Engineer: A tryptophan sits in a loop just ahead of a cysteine and a proline on our target, a thioredoxin family protein from Alphaproteobacteria.

The target sequence is: MQRRLFLATMAAVPFVIQFATTGAIAAERRTFDAVSFKTAQERGARILVDISATWCPTCMVQKLIIDSFAEQPANSDLVIFAVDFDSQKPVVRQFGAQSQSTLIAFRGKTETGRSVGDTNPGSIASLVQSTVTK

The starting minibinder, 79 residues long, is: SRLMREIIRHVEDEARKDIDALKDLVMIVILLLAKASKRKVREFIRFLRAHRKRVPESRKEFIRRLERLMERLEEELED

Predicted structure:
């Protein structure tokens, strides 16, 4: 009884080369995912969670202000997680947020502050600074 | 530049009609033009297209004109 020789090569290994962020002089901005967020918290990272909607004017003001801080060398270790308010409702609920334009700061696993609808550069800077170890 | 002044005037003229409704757009334009880049302008164009769907009909033409001005600005900016 002859056995068929066949190799199942159905393993489509995604060749998605993860962008290395080593050597970056600016804060990393990335789409929220639970594994990356948990990993960042476990290593004690400085984290800013940005809950936004693409249509939201307040969110766009916040993004431009945050981008200016993210470009500063002192903030190159900040990790920014983008949460889409409309398509990621379970994540929005997980953070206890009720609207777009919500910013939440963490040092590792510890929430250090949050705001809703804030467009003041000074108070956003204070929120970002709250992620720094004392 | 002449195009940036036209953009500012366009937003200012509309904001005089209802400053509370447009304060964020005014702030976006100021922040974006202070350090413009193709990337930031593309992000703003994407925002304008999504935002236009959610504004009153009376404001849609203002947003469309702003979109066209931003498309011209994108072309003028260095890659």
């Amino acid at each position: 009884m002859q056995r068929r020789l066949f190799l199942a090569t159905m393993a489509a290994v995604p060749f998605v080369i993860q962008f290395a962020t080593t050597g970056a002089i600016a804060a990393e901005r990335r789409t929220f995912d639970a594994v990356s967020f948990k990993t960042a918290q476990e290593r004690g990272a400085r984290i800013l969670v940005d809950i936004s909607a693409t249509w939201c004017p307040t969110c766009m003001v916040q993004k431009l202000i945050i981008d200016s801080f993210a470009e500063q060398p002192a903030n190159s270790d900040l990790v920014i997680f983008a949460v889409d308010f409309d398509s990621q409702k379970p994540v929005v609920r997980q953070f206890g947020a009720q609207s777009q334009s919500t910013l939440i700061a963490f040092r590792g696993k510890t929430e250090t502050g949050r705001s809703v609808g804030d467009t003041n550069p000074g108070s956003i800077a204070s929120l970002v600074q709250s992620t720094v170890t004392k | 530049s002449r195009l940036m002044r036209e953009i500012i005037r366009h937003v200012e003229d509309e904001a005089r009609k209802d400053i509370d409704a447009l304060k964020d757009l005014v702030m976006i334009v100021i922040l974006l033009l202070a350090k413009a880049s193709k990337r930031k302008v593309r992000e703003f164009i994407r925002f304008l297209r999504a935002h236009r769907k959610r504004v009153p009909e009376s404001r849609k033409e203002f947003i469309r004109r702003l979109e066209r001005l931003m498309e011209r600005l994108e072309e003028e900016l260095e890659d």

Analyst: That is target Trp55. The binder's third helix lies against it, while its second helix covers target Pro57, Met60, Val61 and Leu64 on the adjoining helix. Every structure and binding effect we discuss is computed, not measured. Each trial mutates the best design so far, the incumbent, and is compared with it.

Engineer: Does mutating leucine 31 to valine and arginine 54 to isoleucine impair binding?

Analyst: Yes, predicted binding is badly impaired, so the start stays. Binder Val31, in the second helix, still meets target Leu64, and Ile54, in the third, still meets target Trp55, but binder Ile28 loses target Pro57. The shorter, branched side chains may fit less snugly.

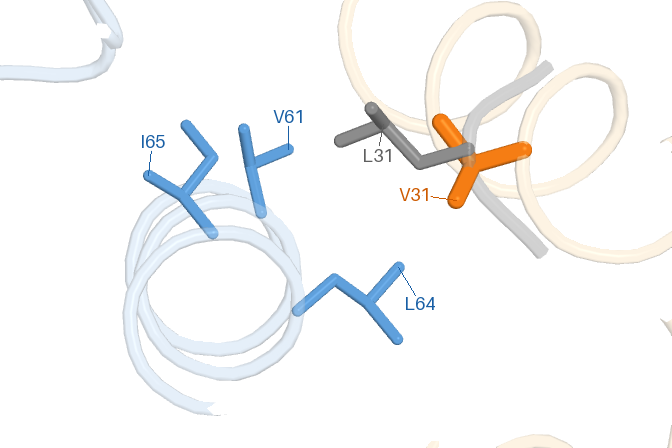
Leucine 31 to valine, with the old side chain gray, the new one orange, and target Val61, Leu64 and Ile65 blue. Only one of the repeated predictions is pictured each time, with dashes for its possible hydrogen bonds; the discussion ignores those that don't recur across predictions.

Engineer: With phenylalanine 47 to methionine, histidine 51 to tyrosine and arginine 54 to histidine, would the binder hold more firmly?

Analyst: Yes, more firmly in the model, making this the incumbent. Within the binder's third helix, Tyr51 trades a hydrogen bond to target Trp55's backbone for packing against that residue, His54 stays on Trp55, and Met47 loses target Met60. Tyrosine's larger ring plausibly suits the tryptophan, though no mutation is isolated.

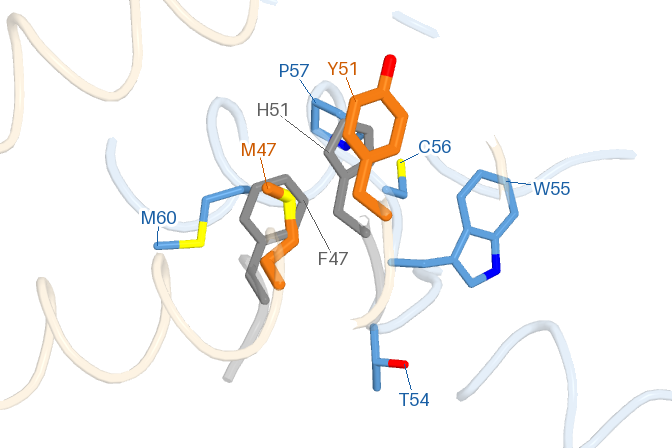
Phenylalanine 47 to methionine and histidine 51 to tyrosine, beside target Trp55, Pro57 and Met60.

Engineer: I'm tempted to skip methionine 27 to phenylalanine, isoleucine 28 to tryptophan and tyrosine 51 to lysine. Would I miss a better binder?

Analyst: No, drop them; predicted binding falls steeply, and no reliable bound arrangement emerges. Binder Ile28 already lies against target Pro57, Met60 and Val61, so tryptophan may overcrowd that spot.

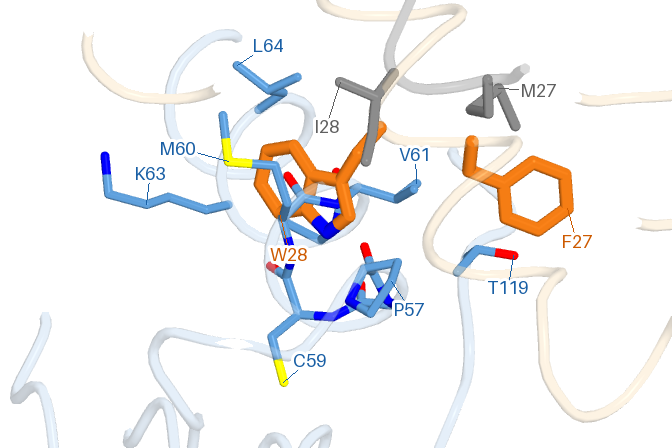
Methionine 27 to phenylalanine and isoleucine 28 to tryptophan, overlaid on the incumbent's pose near target Pro57, Met60 and Val61.

Engineer: Do lysine 40 to glutamate and tyrosine 51 to histidine hurt?

Analyst: Yes, modelled binding is much weaker. Binder Lys40, in the third helix, only grazes the target, whereas glutamate meets target Leu64 and puts negative charge near target Asp67. Binder His51 regains the backbone hydrogen bond but stops packing against target Trp55. Either change could be costly.

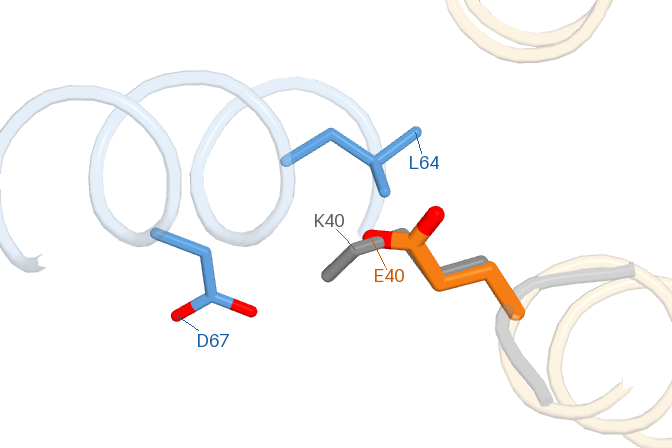
Lysine 40 to glutamate, beside target Leu64 and Asp67.

Engineer: Would lysine 35 to histidine and methionine 47 to phenylalanine give a firmer hold?

Analyst: Yes, a firmer hold is predicted, and both carry forward. Binder Phe47 adds target Met60 to its contacts with Trp55, Cys56 and Pro57, suggesting that the ring fills this hydrophobic patch well. Binder loop position 35 makes no lasting contact either way, though it could contribute indirectly.

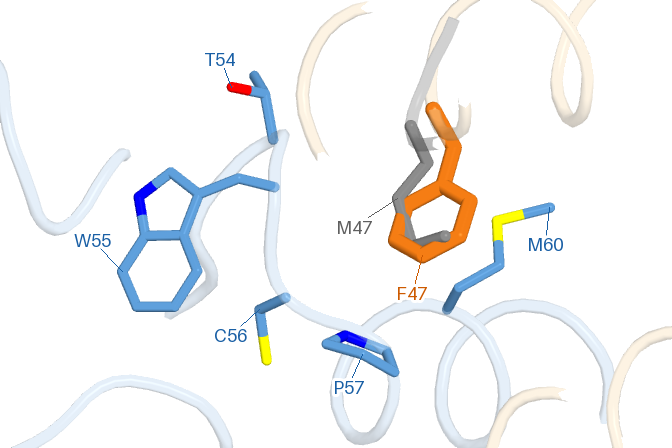
Methionine 47 to phenylalanine, beside target Trp55, Cys56, Pro57 and Met60.

Engineer: If I pass over methionine 27 to leucine with phenylalanine 47 to methionine, do I lose a better binder?

Analyst: No, computed binding declines. Binder Leu27 keeps target Val61, and Met47 here reaches the same target residues as phenylalanine, including Met60. The contacts don't explain the decline.

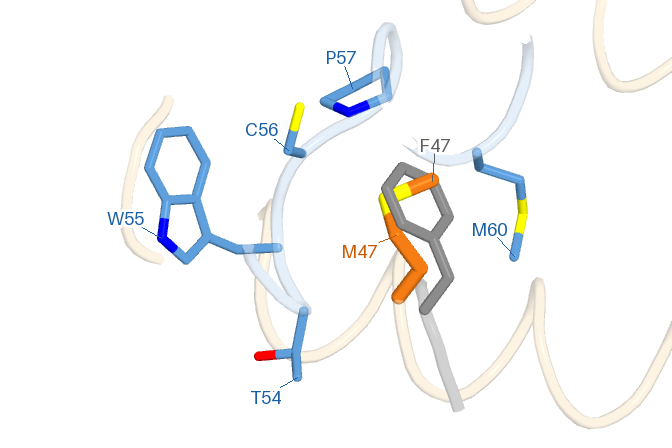
Phenylalanine 47 to methionine, beside target Trp55, Pro57 and Met60.

Engineer: Do methionine 27 to histidine and isoleucine 28 to alanine impair binding?

Analyst: No, they improve predicted binding, and this becomes the incumbent. In the binder's second helix, His27 keeps target Val61, while Ala28 retains only target Met60 among isoleucine's partners. Binder Leu31 gains target Val61, and binder Tyr51 regains the packing on target Trp55 that the previous incumbent lacks. A smaller residue may let the helices settle better, but His27 could share the credit.

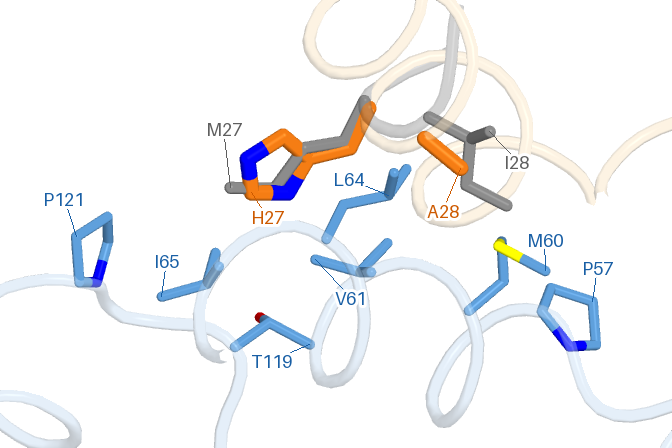
Isoleucine 28 to alanine and methionine 27 to histidine, beside target Pro57, Met60, Val61 and Leu64.

Engineer: Would aspartate 24 to leucine and phenylalanine 44 to tryptophan tighten the grip?

Analyst: No, the modelled grip is far looser. Binder Leu24, in the second helix, touches target Pro57 and Val61 but cannot make aspartate's hydrogen bond to target Thr58. Binder Trp44, in the third, keeps target Met60 and adds Leu64. The lost bond or the added bulk may be responsible.

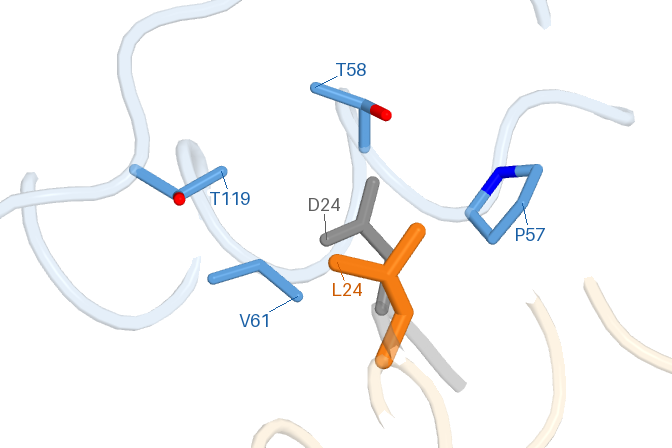
Aspartate 24 to leucine, beside target Pro57, Thr58 and Val61.

Engineer: Suppose I drop aspartate 24 to asparagine, alanine 36 to proline and histidine 54 to arginine. Am I missing an improvement?

Analyst: No, binding is expected to decline. Binder Asn24 preserves the hydrogen bond to target Thr58, and Arg54 stays on target Trp55, so the contacts offer no clear cause. Binder position 36 has no stable target partner before or after, but proline might strain its loop.

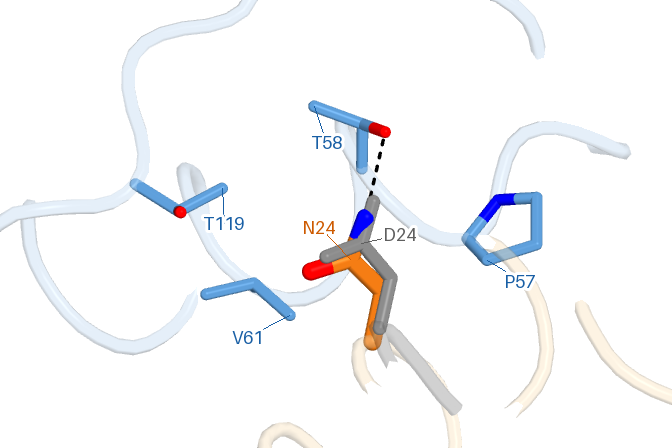
Aspartate 24 to asparagine, beside target Pro57, Thr58 and Val61.

Engineer: Does phenylalanine 47 to methionine with tyrosine 51 to histidine weaken binding?

Analyst: Yes, greatly, by prediction. Binder Met47 keeps phenylalanine's partners, while His51 again exchanges packing against target Trp55 for a bond to its backbone. That looks like a poor trade, although methionine may add to the loss.

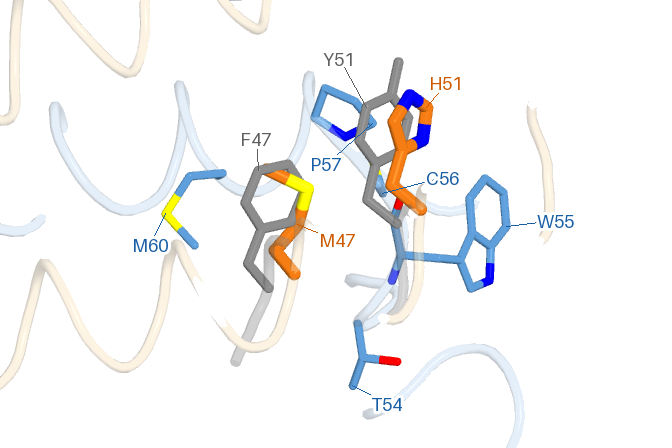
Phenylalanine 47 to methionine and tyrosine 51 to histidine, beside target Trp55, Pro57 and Met60.

Engineer: With alanine 28 to leucine, leucine 32 to phenylalanine and tyrosine 51 to phenylalanine, would it hold more firmly?

Analyst: No, far less firmly in the model, with no trustworthy placement on the target. Binder Ala28 and Leu32 rest on target Met60 and Leu64 respectively, so enlarging them may crowd the interface. The effect of removing tyrosine's hydroxyl can't be separated out.

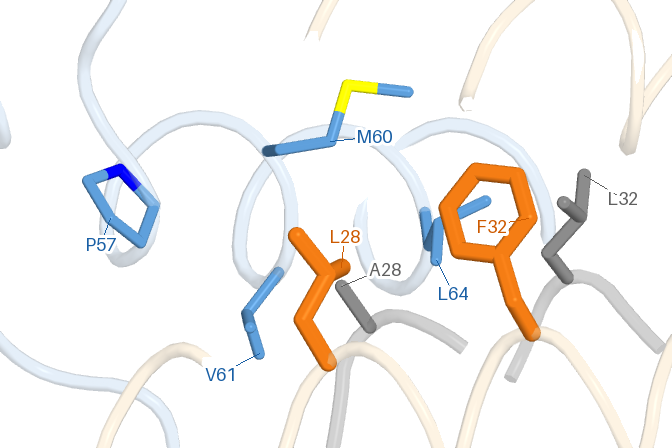
Alanine 28 to leucine and leucine 32 to phenylalanine, with target Met60, Val61 and Leu64.

Engineer: Would leaving out leucine 25 to tryptophan with alanine 28 to leucine cost me a better binder?

Analyst: No, predicted binding drops sharply, and the docking is again uncertain. Binder Leu25, in the second helix, only brushes target Pro57. Leucine at binder position 28 is common to this trial and the previous one, hinting at limited room beside target Met60.

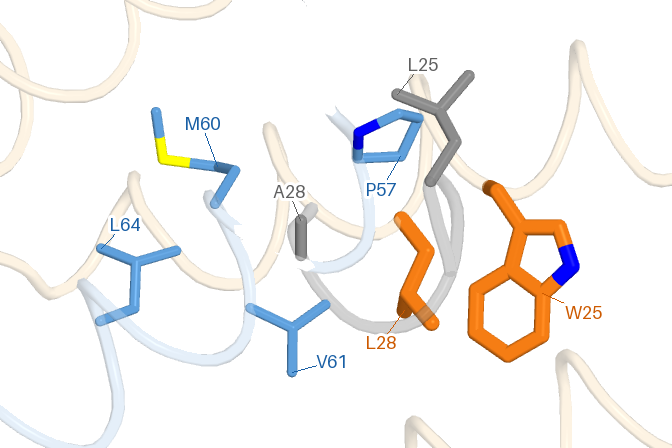
Alanine 28 to leucine and leucine 25 to tryptophan, overlaid on the incumbent's pose near target Pro57 and Met60.

Engineer: Do leucine 31 to valine, tyrosine 51 to tryptophan and histidine 54 to leucine impair binding?

Analyst: Yes, computed binding suffers severely. Binder Val31 loses target Val61, and Trp51 loses target Trp55, which binder Leu54 still touches. Valine may be too short, and tryptophan too bulky to sit as tyrosine does.

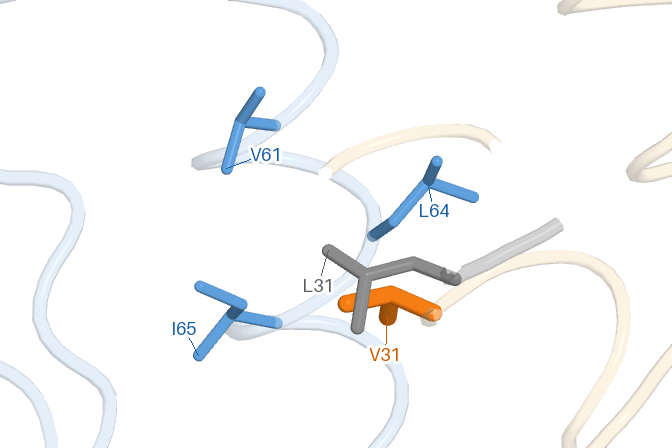
Leucine 31 to valine, beside target Val61, Leu64 and Ile65.

Engineer: Would phenylalanine 47 to leucine and tyrosine 51 to glutamine strengthen the hold?

Analyst: No, the predicted hold is far weaker. Binder Leu47 loses target Cys56 and Pro57, and Gln51 bonds to target Trp55's backbone instead of packing against the residue. This patch seems to favor broad, flat rings.

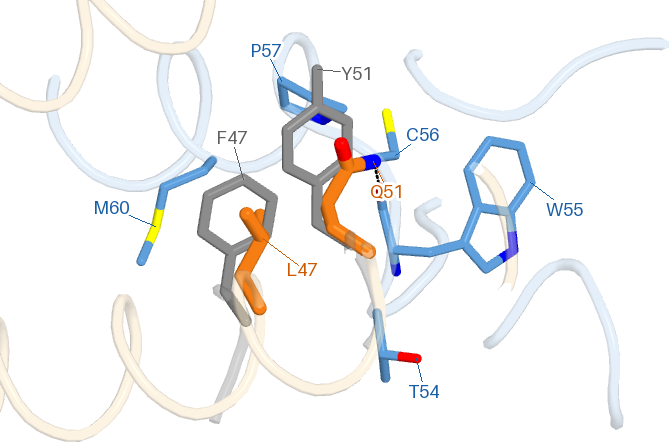
Phenylalanine 47 to leucine and tyrosine 51 to glutamine, beside target Trp55, Cys56 and Pro57.

Engineer: I'm tempted to drop histidine 27 to glutamine with histidine 54 to arginine. Would I miss a gain?

Analyst: No, modelled binding is about the same, so the incumbent stays. Binder Gln27 keeps target Val61 and adds a hydrogen bond to target Thr119's backbone, while Arg54 keeps target Trp55. The extra bond brings no evident net benefit.

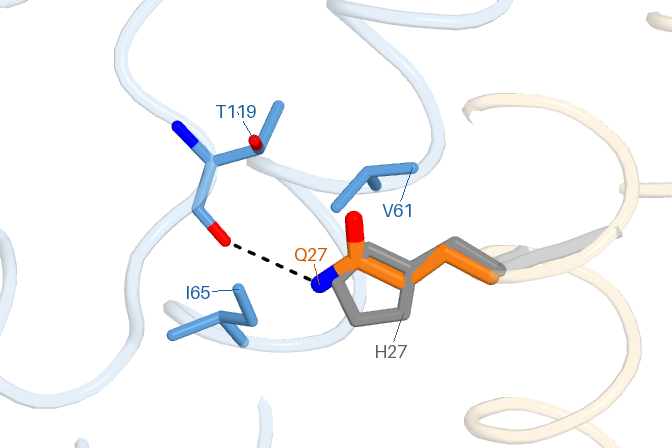
Histidine 27 to glutamine, beside target Val61, Ile65 and Thr119.

Engineer: Do lysine 40 to arginine and histidine 54 to arginine harm binding?

Analyst: Yes, predicted binding is much worse. Binder Arg40 preserves lysine's salt bridge to target Glu71, and Arg54 remains on target Trp55. Binder Ala28 loses target Met60, but the contacts hardly explain so large a fall.

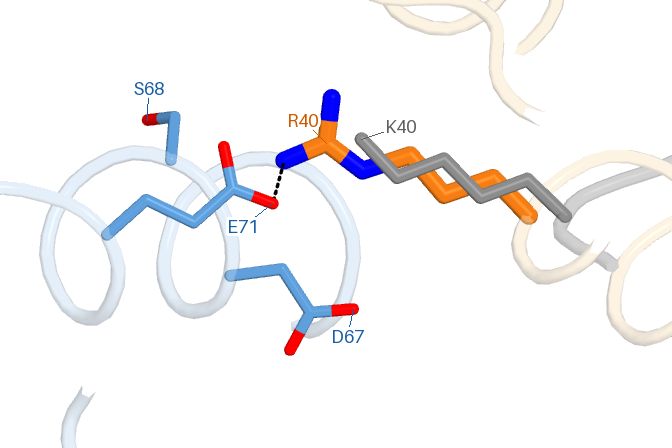
Lysine 40 to arginine, beside target Asp67, Ser68 and Glu71.

Engineer: Which design comes out best?

Analyst: The incumbent carrying His27, Ala28, His35, Tyr51 and His54, with Phe47 restored. It is predicted to bind far better than the start, through a confidently modelled interface.

Its sequence is: SRLMREIIRHVEDEARKDIDALKDLVHAVILLLAHASKRKVREFIRFLRAYRKHVPESRKEFIRRLERLMERLEEELED

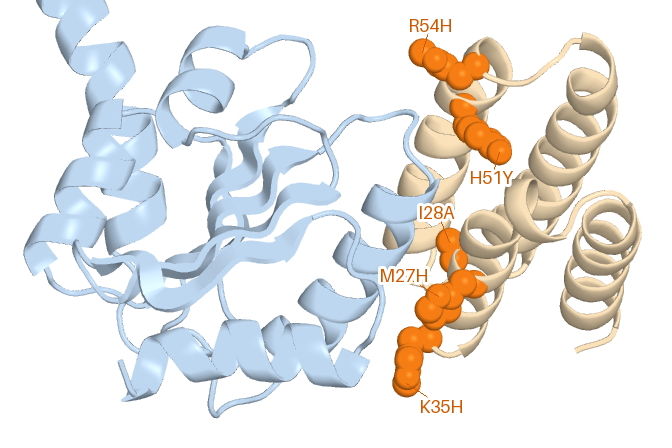
The final complex, with the target pale blue, the binder pale orange, and side chains that differ from the start as orange spheres.

Engineer: What does this target want from a binder?

Analyst: The predictions favor binder Phe47 and Tyr51 as aromatic cover for target Trp55 and Pro57, with binder His54 alongside. Along the target helix, they favor a hydrogen-bonding binder Asp24 at target Thr58, a small Ala28 at target Met60, and a hydrophobic Leu31 long enough to span target Val61, Leu64 and Ile65. Binder position 27 appears to accept histidine or glutamine, while binder Lys40 and Glu43 pair with target Glu71 and Lys63.

They disfavor replacing binder Tyr51, enlarging Ala28, shortening Leu31, or putting an acid at position 40 near target Asp67. Because the mutations come in groups, each preference remains an inference.